Scientist: The starting design is a 74-residue minibinder against a TIGR02391 family protein from Antarcticimicrobium sediminis.

Target: MARRLNKDLLHPAIAEKVWLAFVRGDFAEAVFTAMCTVEVAVREAGGLAQKQVGTKLMQAAFGQGGPLRDPEANAAEQDRLMHLFIGAMGSYKNPYSHRNVALEDAGEATEIVTLARHLLRIVDARRPALQERQTDEA

Starting design: SEELSEEEAEELAEAIMEAVRKRLMGGGEEEERKVKERLSKLSSKELALVVSRMMKMFGMSKKQAESVIRLYKN

Predicted complex (target, then binder):
């Protein structure tokens, strides 16, 4: 197997936590945990500080000069991508939101976890090559 | 035709949750197809038995278990 890892869920232990919450009907917790996985993946892929969280983290990662921003792509498209991540964090990671505590529908929960998986694929595609071992040395 | 036993309902409940697990991990298309086929053959009484076993096995509420069934019944 190549050094490339499957990053659909970047933290297998967190993937297990999402599943265990889902299986006991803790759908709000499953959604929260899945979105925390996205937050951690963004922070790690961007090399950002442990104290950076939530929507401010997404601004730092995908905003102007951010490590996950594609400077060769259309600026408006990059700003829309940033706002997608901001929106996901604001809508689904807030544990005090009445929206999350009222989540009793498995269909809605799986849709939101699937969104989290898609966001993780985007993060993986944007991961800088800082950890690659190709040409760092002569 | 033949009525679903308690053991068969528990096995189906486990198969449903495995299909959910694989869906959450980005796969499970074959498991989903199999679960949909099995659920399509059940009477309302048999579906109620599956819901009851899910509640007992996993600690879900009836509403939650029914919403899991709806992923694959409808």

How does it sit?

Colleague: Binder helix 1 lays M17, V20, R21 and L24 across a largely hydrophobic patch around target W19 and F22. The binder's loop residues F58 and M60 cover target V23, while its helix 4 meets target G25, F27 and E104 to A106. Every structure and change in binding here is computed, not measured.

Scientist: The first trial is L24E+S67G+V68M. Binder L24 rests against target F22, T110 and V113, S67 hydrogen-bonds to the target's A106 backbone, and V68 touches that alanine too. True or false: these swaps would boost affinity.

Colleague: False; predicted affinity drops sharply, and no reliable bound arrangement emerges. A charge on the hydrophobic patch and a flexible glycine within a helix could both be costly.

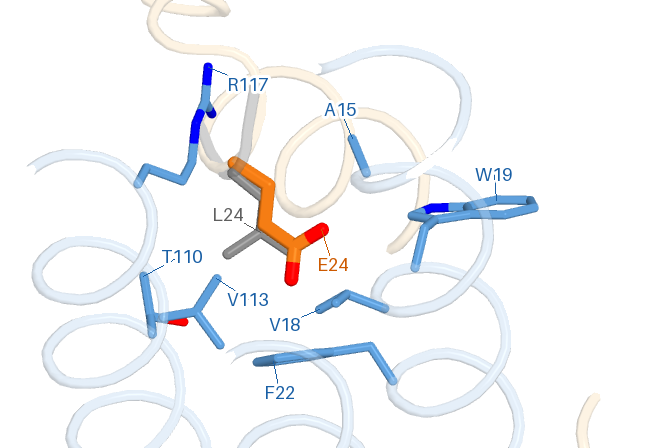
Binder swap L24E, with the old side chain gray, the new one orange, and target residues including F22, T110 and V113 blue. These views use one predicted model apiece and draw its polar contacts as dashes; some don't hold up in repeat predictions, and the text doesn't count them.

Scientist: L24A+M25E+G26S changes the same leucine, plus binder M25 and G26, which only graze target R117 and, for M25, A15. What would you expect it to do to binding strength?

Colleague: Probably weaken it greatly. The predicted placement is uncertain, but alanine may be too short to fill the leucine's space.

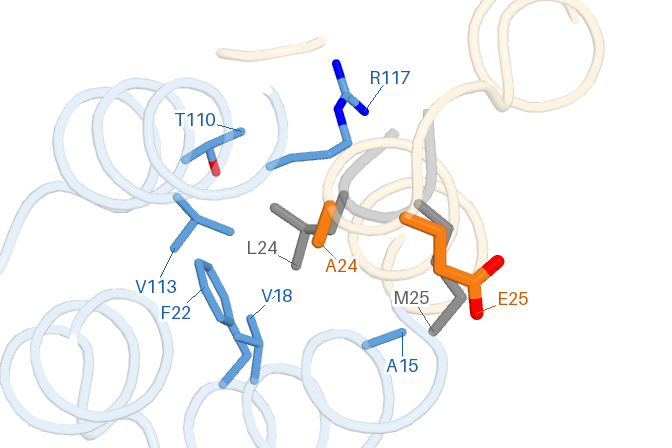
Binder swaps L24A+M25E beside target A15, F22, V113 and R117.

Scientist: In M17F+V20F+L24V, all three original residues touch target F22, and binder M17 and V20 also meet target W19. Does it disrupt association?

Colleague: Yes, severely, in the prediction, leaving no dependable contacts to read. All three remain hydrophobic, which suggests that shape matters as well as oiliness.

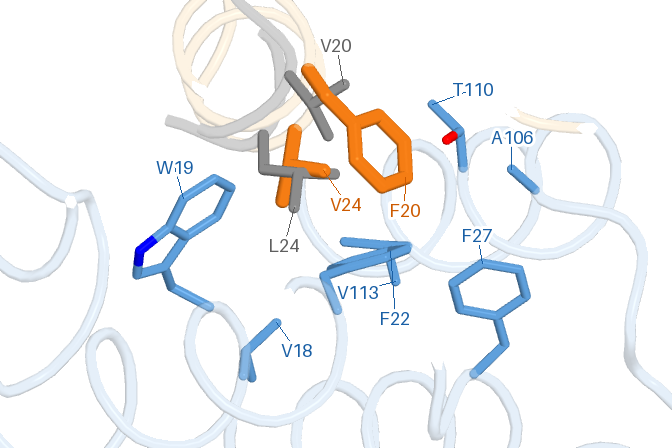
Binder swaps V20F+L24V near target W19, F22 and T110.

Scientist: L24W+M60E+S67N replaces the binder's leucine on target F22, methionine on target V23 and serine on target A106. True or false: affinity would rise.

Colleague: False; computed affinity falls steeply, with no clear docking position. Tryptophan may be too bulky, and glutamate is a poor partner for valine, though neither is tested alone.

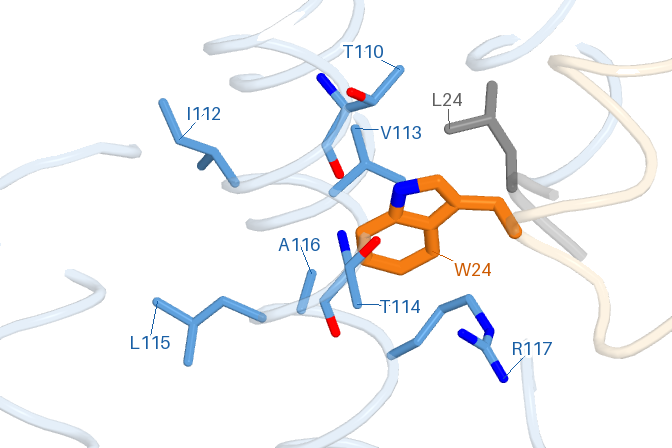
Binder swap L24W, overlaid on the earlier pose, with target T110, V113 and R117.

Scientist: Take V20K+Q64M+R70A. Binder V20 touches target W19 and F22, Q64 hydrogen-bonds to target G25 and E104, and R70 forms a salt bridge with target D105. What should happen to binding?

Colleague: It is expected to weaken greatly. The geometry is unresolved, but methionine and alanine cannot reproduce those polar links, and lysine may bring an unpaired charge into the interface.

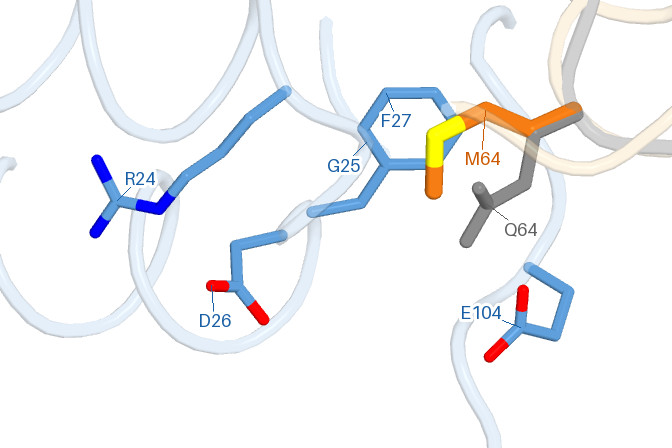
Binder swap Q64M, overlaid on the earlier pose, with target G25, F27 and E104.

Scientist: V20I+L24R+Q64D alters two binder contacts with target F22, along with that glutamine. Is association disrupted?

Colleague: Yes, predicted association suffers badly, and the binder cannot be placed with confidence. Arginine may suit the hydrophobic patch poorly, while aspartate could repel target E104.

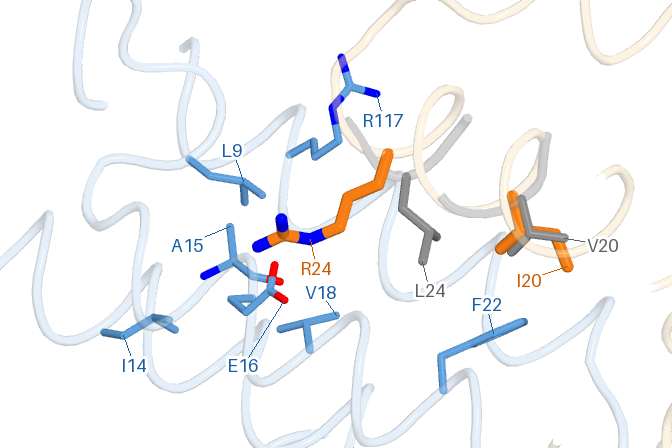
Binder swaps V20I+L24R, overlaid on the earlier pose, with target V18, F22 and R117.

Scientist: M25P+S67Q replaces the methionine brushing target A15 and R117 and the serine against target D105 and A106. True or false: this would improve affinity.

Colleague: False; modelled affinity is far lower, without a trustworthy pose. Proline lacks a backbone amide hydrogen and may distort the end of helix 1. Glutamine may not fit where serine approaches the target backbone.

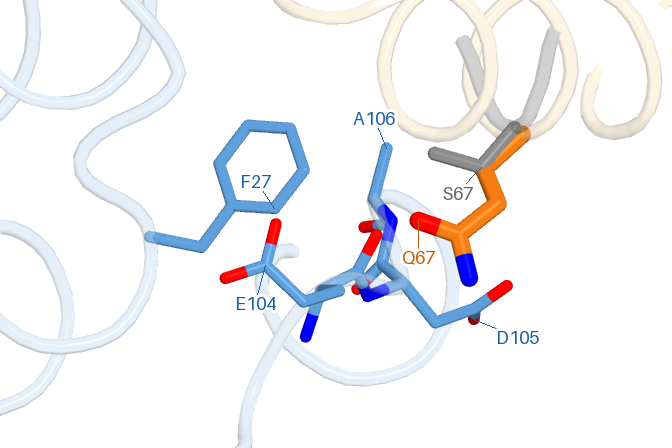
Binder swap S67Q, overlaid on the earlier pose, with target D105 and A106.

Scientist: In K63R+Q64R, both original residues touch target E104, and Q64 also meets target G25 and F27. What effect on binding do you expect, if any?

Colleague: Probably weaker binding, so the starting sequence remains the working design. Binder R63 still touches target E104, while R64 keeps the bond to the target's G25 backbone and forms salt bridges with target D26 and E104. Binder R23 and M60 also gain contact with target T110 and G25, respectively. These contacts don't explain the loss; extra salt bridges are no guarantee of improvement.

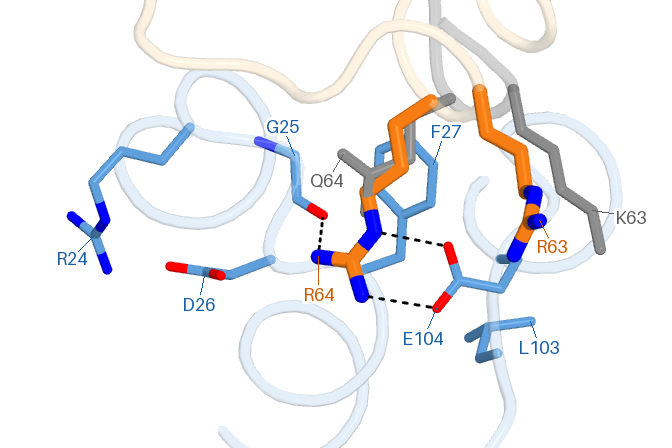
Binder swaps K63R+Q64R beside target G25, D26, F27 and E104.

Scientist: M17N+M60W+S67W changes the binder methionine spanning target W19, F22 and V23, the loop methionine on V23, and the serine on target A106. Does it disrupt association?

Colleague: Yes, the predicted loss is large, and no convincing complex appears. Asparagine probably gives up hydrophobic packing, and the tryptophans may crowd the interface.

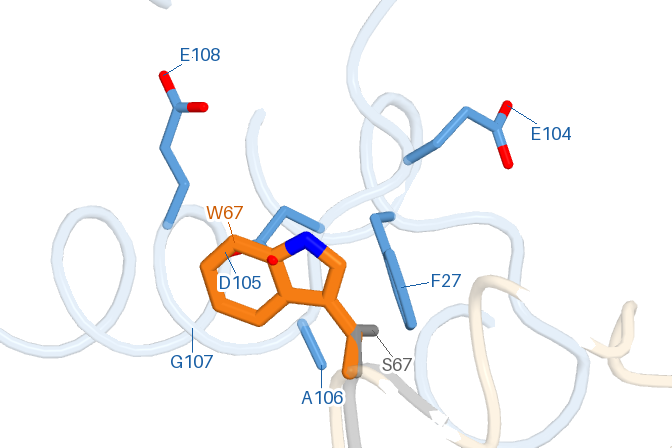
Binder swap S67W, overlaid on the earlier pose, with target D105, A106 and G107.

Scientist: L24M+M25E replaces the leucine on target F22, T110 and V113 and the methionine grazing target A15 and R117. True or false: affinity would increase.

Colleague: True, predicted affinity goes up, and this becomes the working design. Binder M24 keeps the leucine's partners and adds target W19, and both M24 and E25 hydrogen-bond through their backbones to target R117. Binder G59 gains a backbone bond to target V23, M60 reaches target F22 and R23 meets target T110, while L71 leaves target A106.

Flexible, unbranched methionine may follow the patch better than leucine. M25E also appears in the unfavorable L24A+M25E+G26S, so it doesn't ensure a gain, but neither swap is isolated.

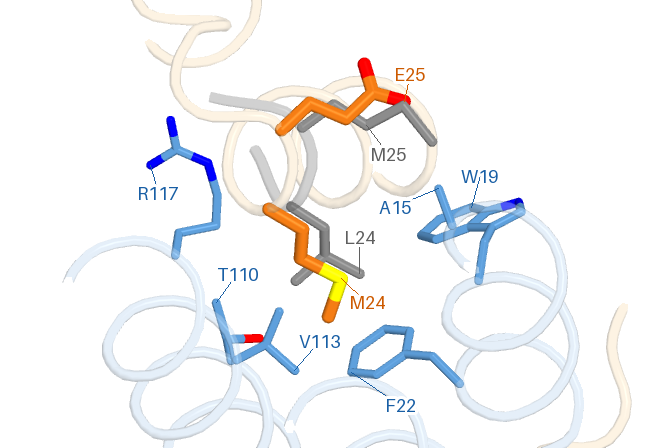
Binder swaps L24M+M25E among target W19, F22, V113 and R117.

Scientist: From there comes M17K+M24K. Both methionines lie against target W19 and F22. What would that do to binding?

Colleague: Probably weaken it a great deal, with no settled pose predicted. Lysine is also long and flexible, but its charged tip is likely costly to bury.

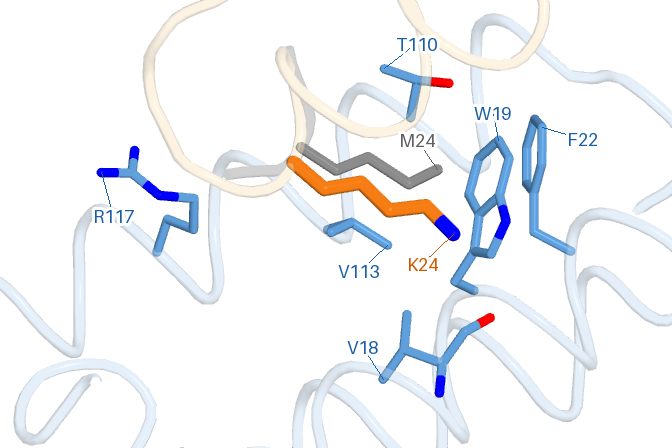
Binder swap M24K, overlaid on the earlier pose, with target W19, F22 and V113.

Scientist: Consider R21S+F58W. Binder R21 leans on target W19, and F58 on target V23. Is association disrupted?

Colleague: Yes, heavily, by the prediction, and the new contacts are uncertain. Serine may be too short to cover target W19, and tryptophan may sit awkwardly in the loop.

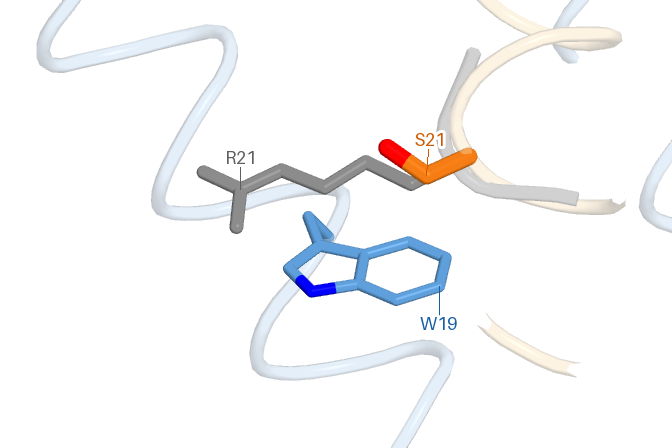
Binder swap R21S beside target W19.

Scientist: R21L+G26Y changes that arginine and the binder glycine skimming target R117. True or false: this would boost affinity.

Colleague: False; computed affinity is much lower, with no reliable placement. Leucine may not reproduce arginine's fit against the ring, and the loop may need a backbone shape that glycine adopts more easily.

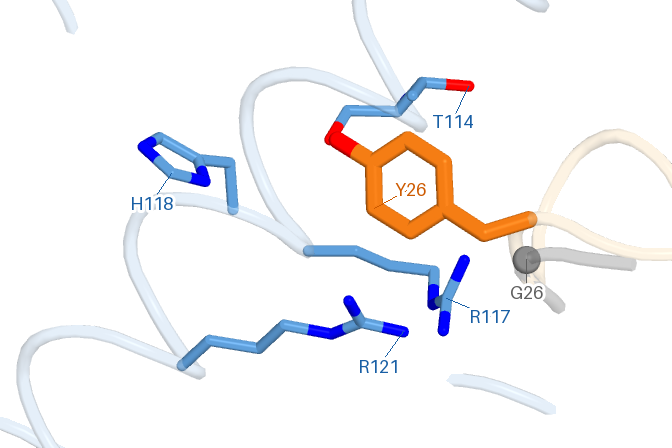
Binder swap G26Y near target T114, R117 and H118.

Scientist: In E25G+S67P+V68L, binder E25 starts with a backbone bond to target R117, and S67 and V68 touch target A106. What do you expect for binding?

Colleague: Much weaker binding is predicted. Without a credible pose I can only infer why, but proline could disturb helix 4 just where it meets the target.

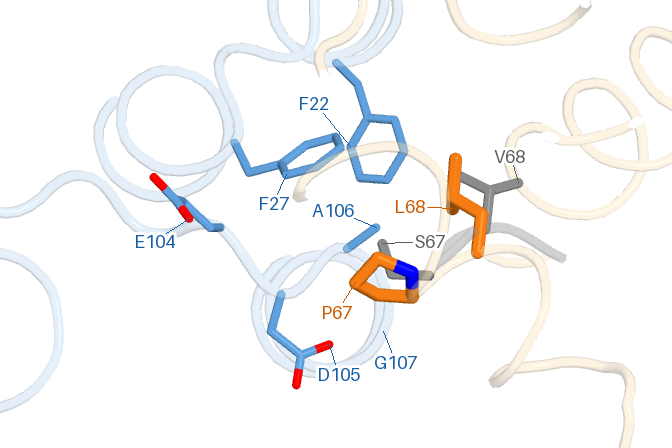
Binder swaps S67P+V68L near target F22, D105 and A106.

Scientist: M24Y+S67K+L71T replaces the methionine on the hydrophobic patch, the serine on target A106, and a leucine now touching target G107. Does it disrupt association?

Colleague: Yes, modelled association is far poorer, and the binder's position is unclear. A rigid tyrosine may not fit methionine's space, and lysine may be too long for serine's.

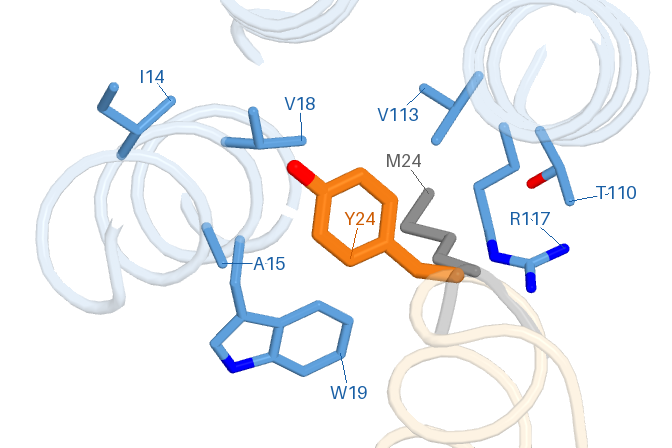
Binder swap M24Y, overlaid on the earlier pose, with target W19, T110 and V113.

Scientist: Take V20T+F58Y+M60F. Binder V20 touches target W19 and F22, F58 touches target V23, and M60 now meets target F22, V23 and F27. True or false: affinity would rise.

Colleague: True, predicted affinity rises, and all three swaps join the working design. Binder T20 and Y58 keep their predecessors' partners, while F60 keeps its own and adds target G25. Binder Q64 gains packing against target E104. Meanwhile, binder E25 loses its bond to target R117, R23 leaves target T110, and L71 leaves target G107.

Phenylalanine may better fill the space by the target's aromatic rings, while threonine and tyrosine largely preserve the old shapes. The credit belongs to the combination.

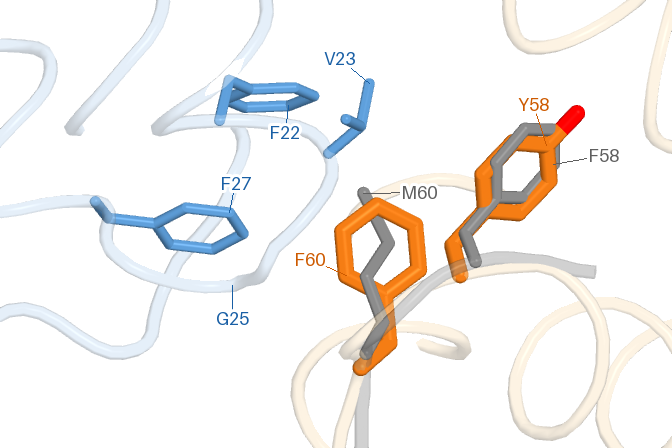
Binder swaps F58Y+M60F beside target F22, V23, G25 and F27.

Scientist: G26P+Q64N changes the glycine near target R117 and the glutamine bonded to target G25 and E104. What would it do to binding strength?

Colleague: Probably reduce it sharply, so the working design stands. No firm pose is predicted, but the shorter asparagine may not reach both partners, and proline could constrain the loop.

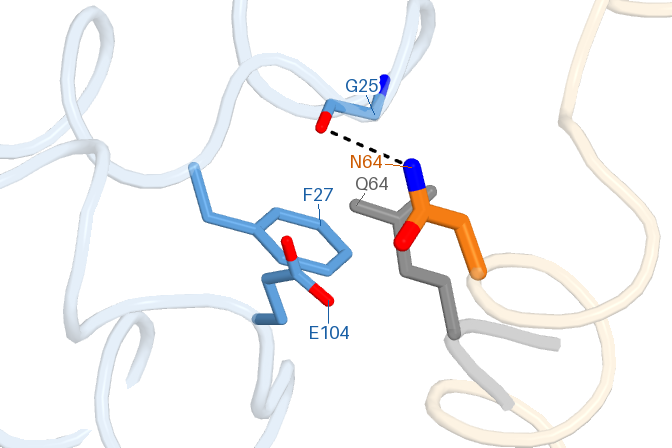
Binder swap Q64N beside target G25, F27 and E104.

Scientist: Which design is best overall?

Colleague: The one carrying V20T+L24M+M25E+F58Y+M60F. It is predicted to bind far better than the start, with a confidently modelled interface.

Its sequence: SEELSEEEAEELAEAIMEATRKRMEGGGEEEERKVKERLSKLSSKELALVVSRMMKMYGFSKKQAESVIRLYKN

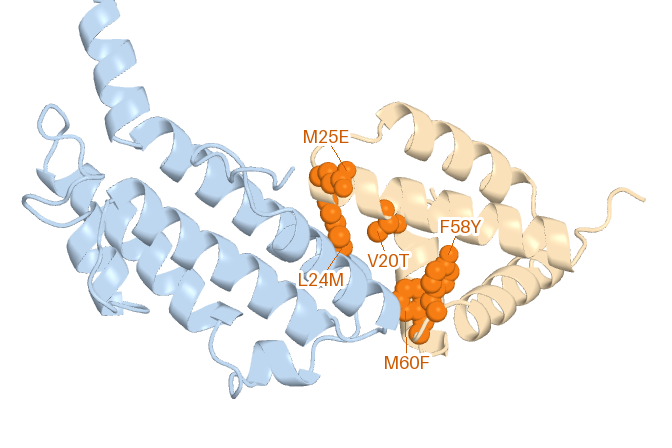
The whole final complex, with the target pale blue, the binder pale orange, and side chains that differ from the start as orange spheres.

Scientist: So what does this target want from a binder?

Colleague: The predictions favor closely fitting, mostly hydrophobic cover for target W19, F22 and V23. On binder helix 1, that means flexible methionines at 17 and 24, a compact branched residue such as threonine at 20, and arginine's long chain at 21. In the binder loop, they favor aromatic Y58 and F60 around G59, whose backbone bonds to target V23.

Binder helix 4 supplies polar links: Q64 to target G25 and E104, a small S67 to the target's A106 backbone, and R70 to target D105. Binder V68 packs alongside, against target F22 and A106.

The predictions disfavor combinations that put a charged, smaller or aromatic residue at binder position 24, replace Q64 or S67, remove the loop's G26, or insert proline into a helix. Since every trial combines swaps, these are inferences about individual positions.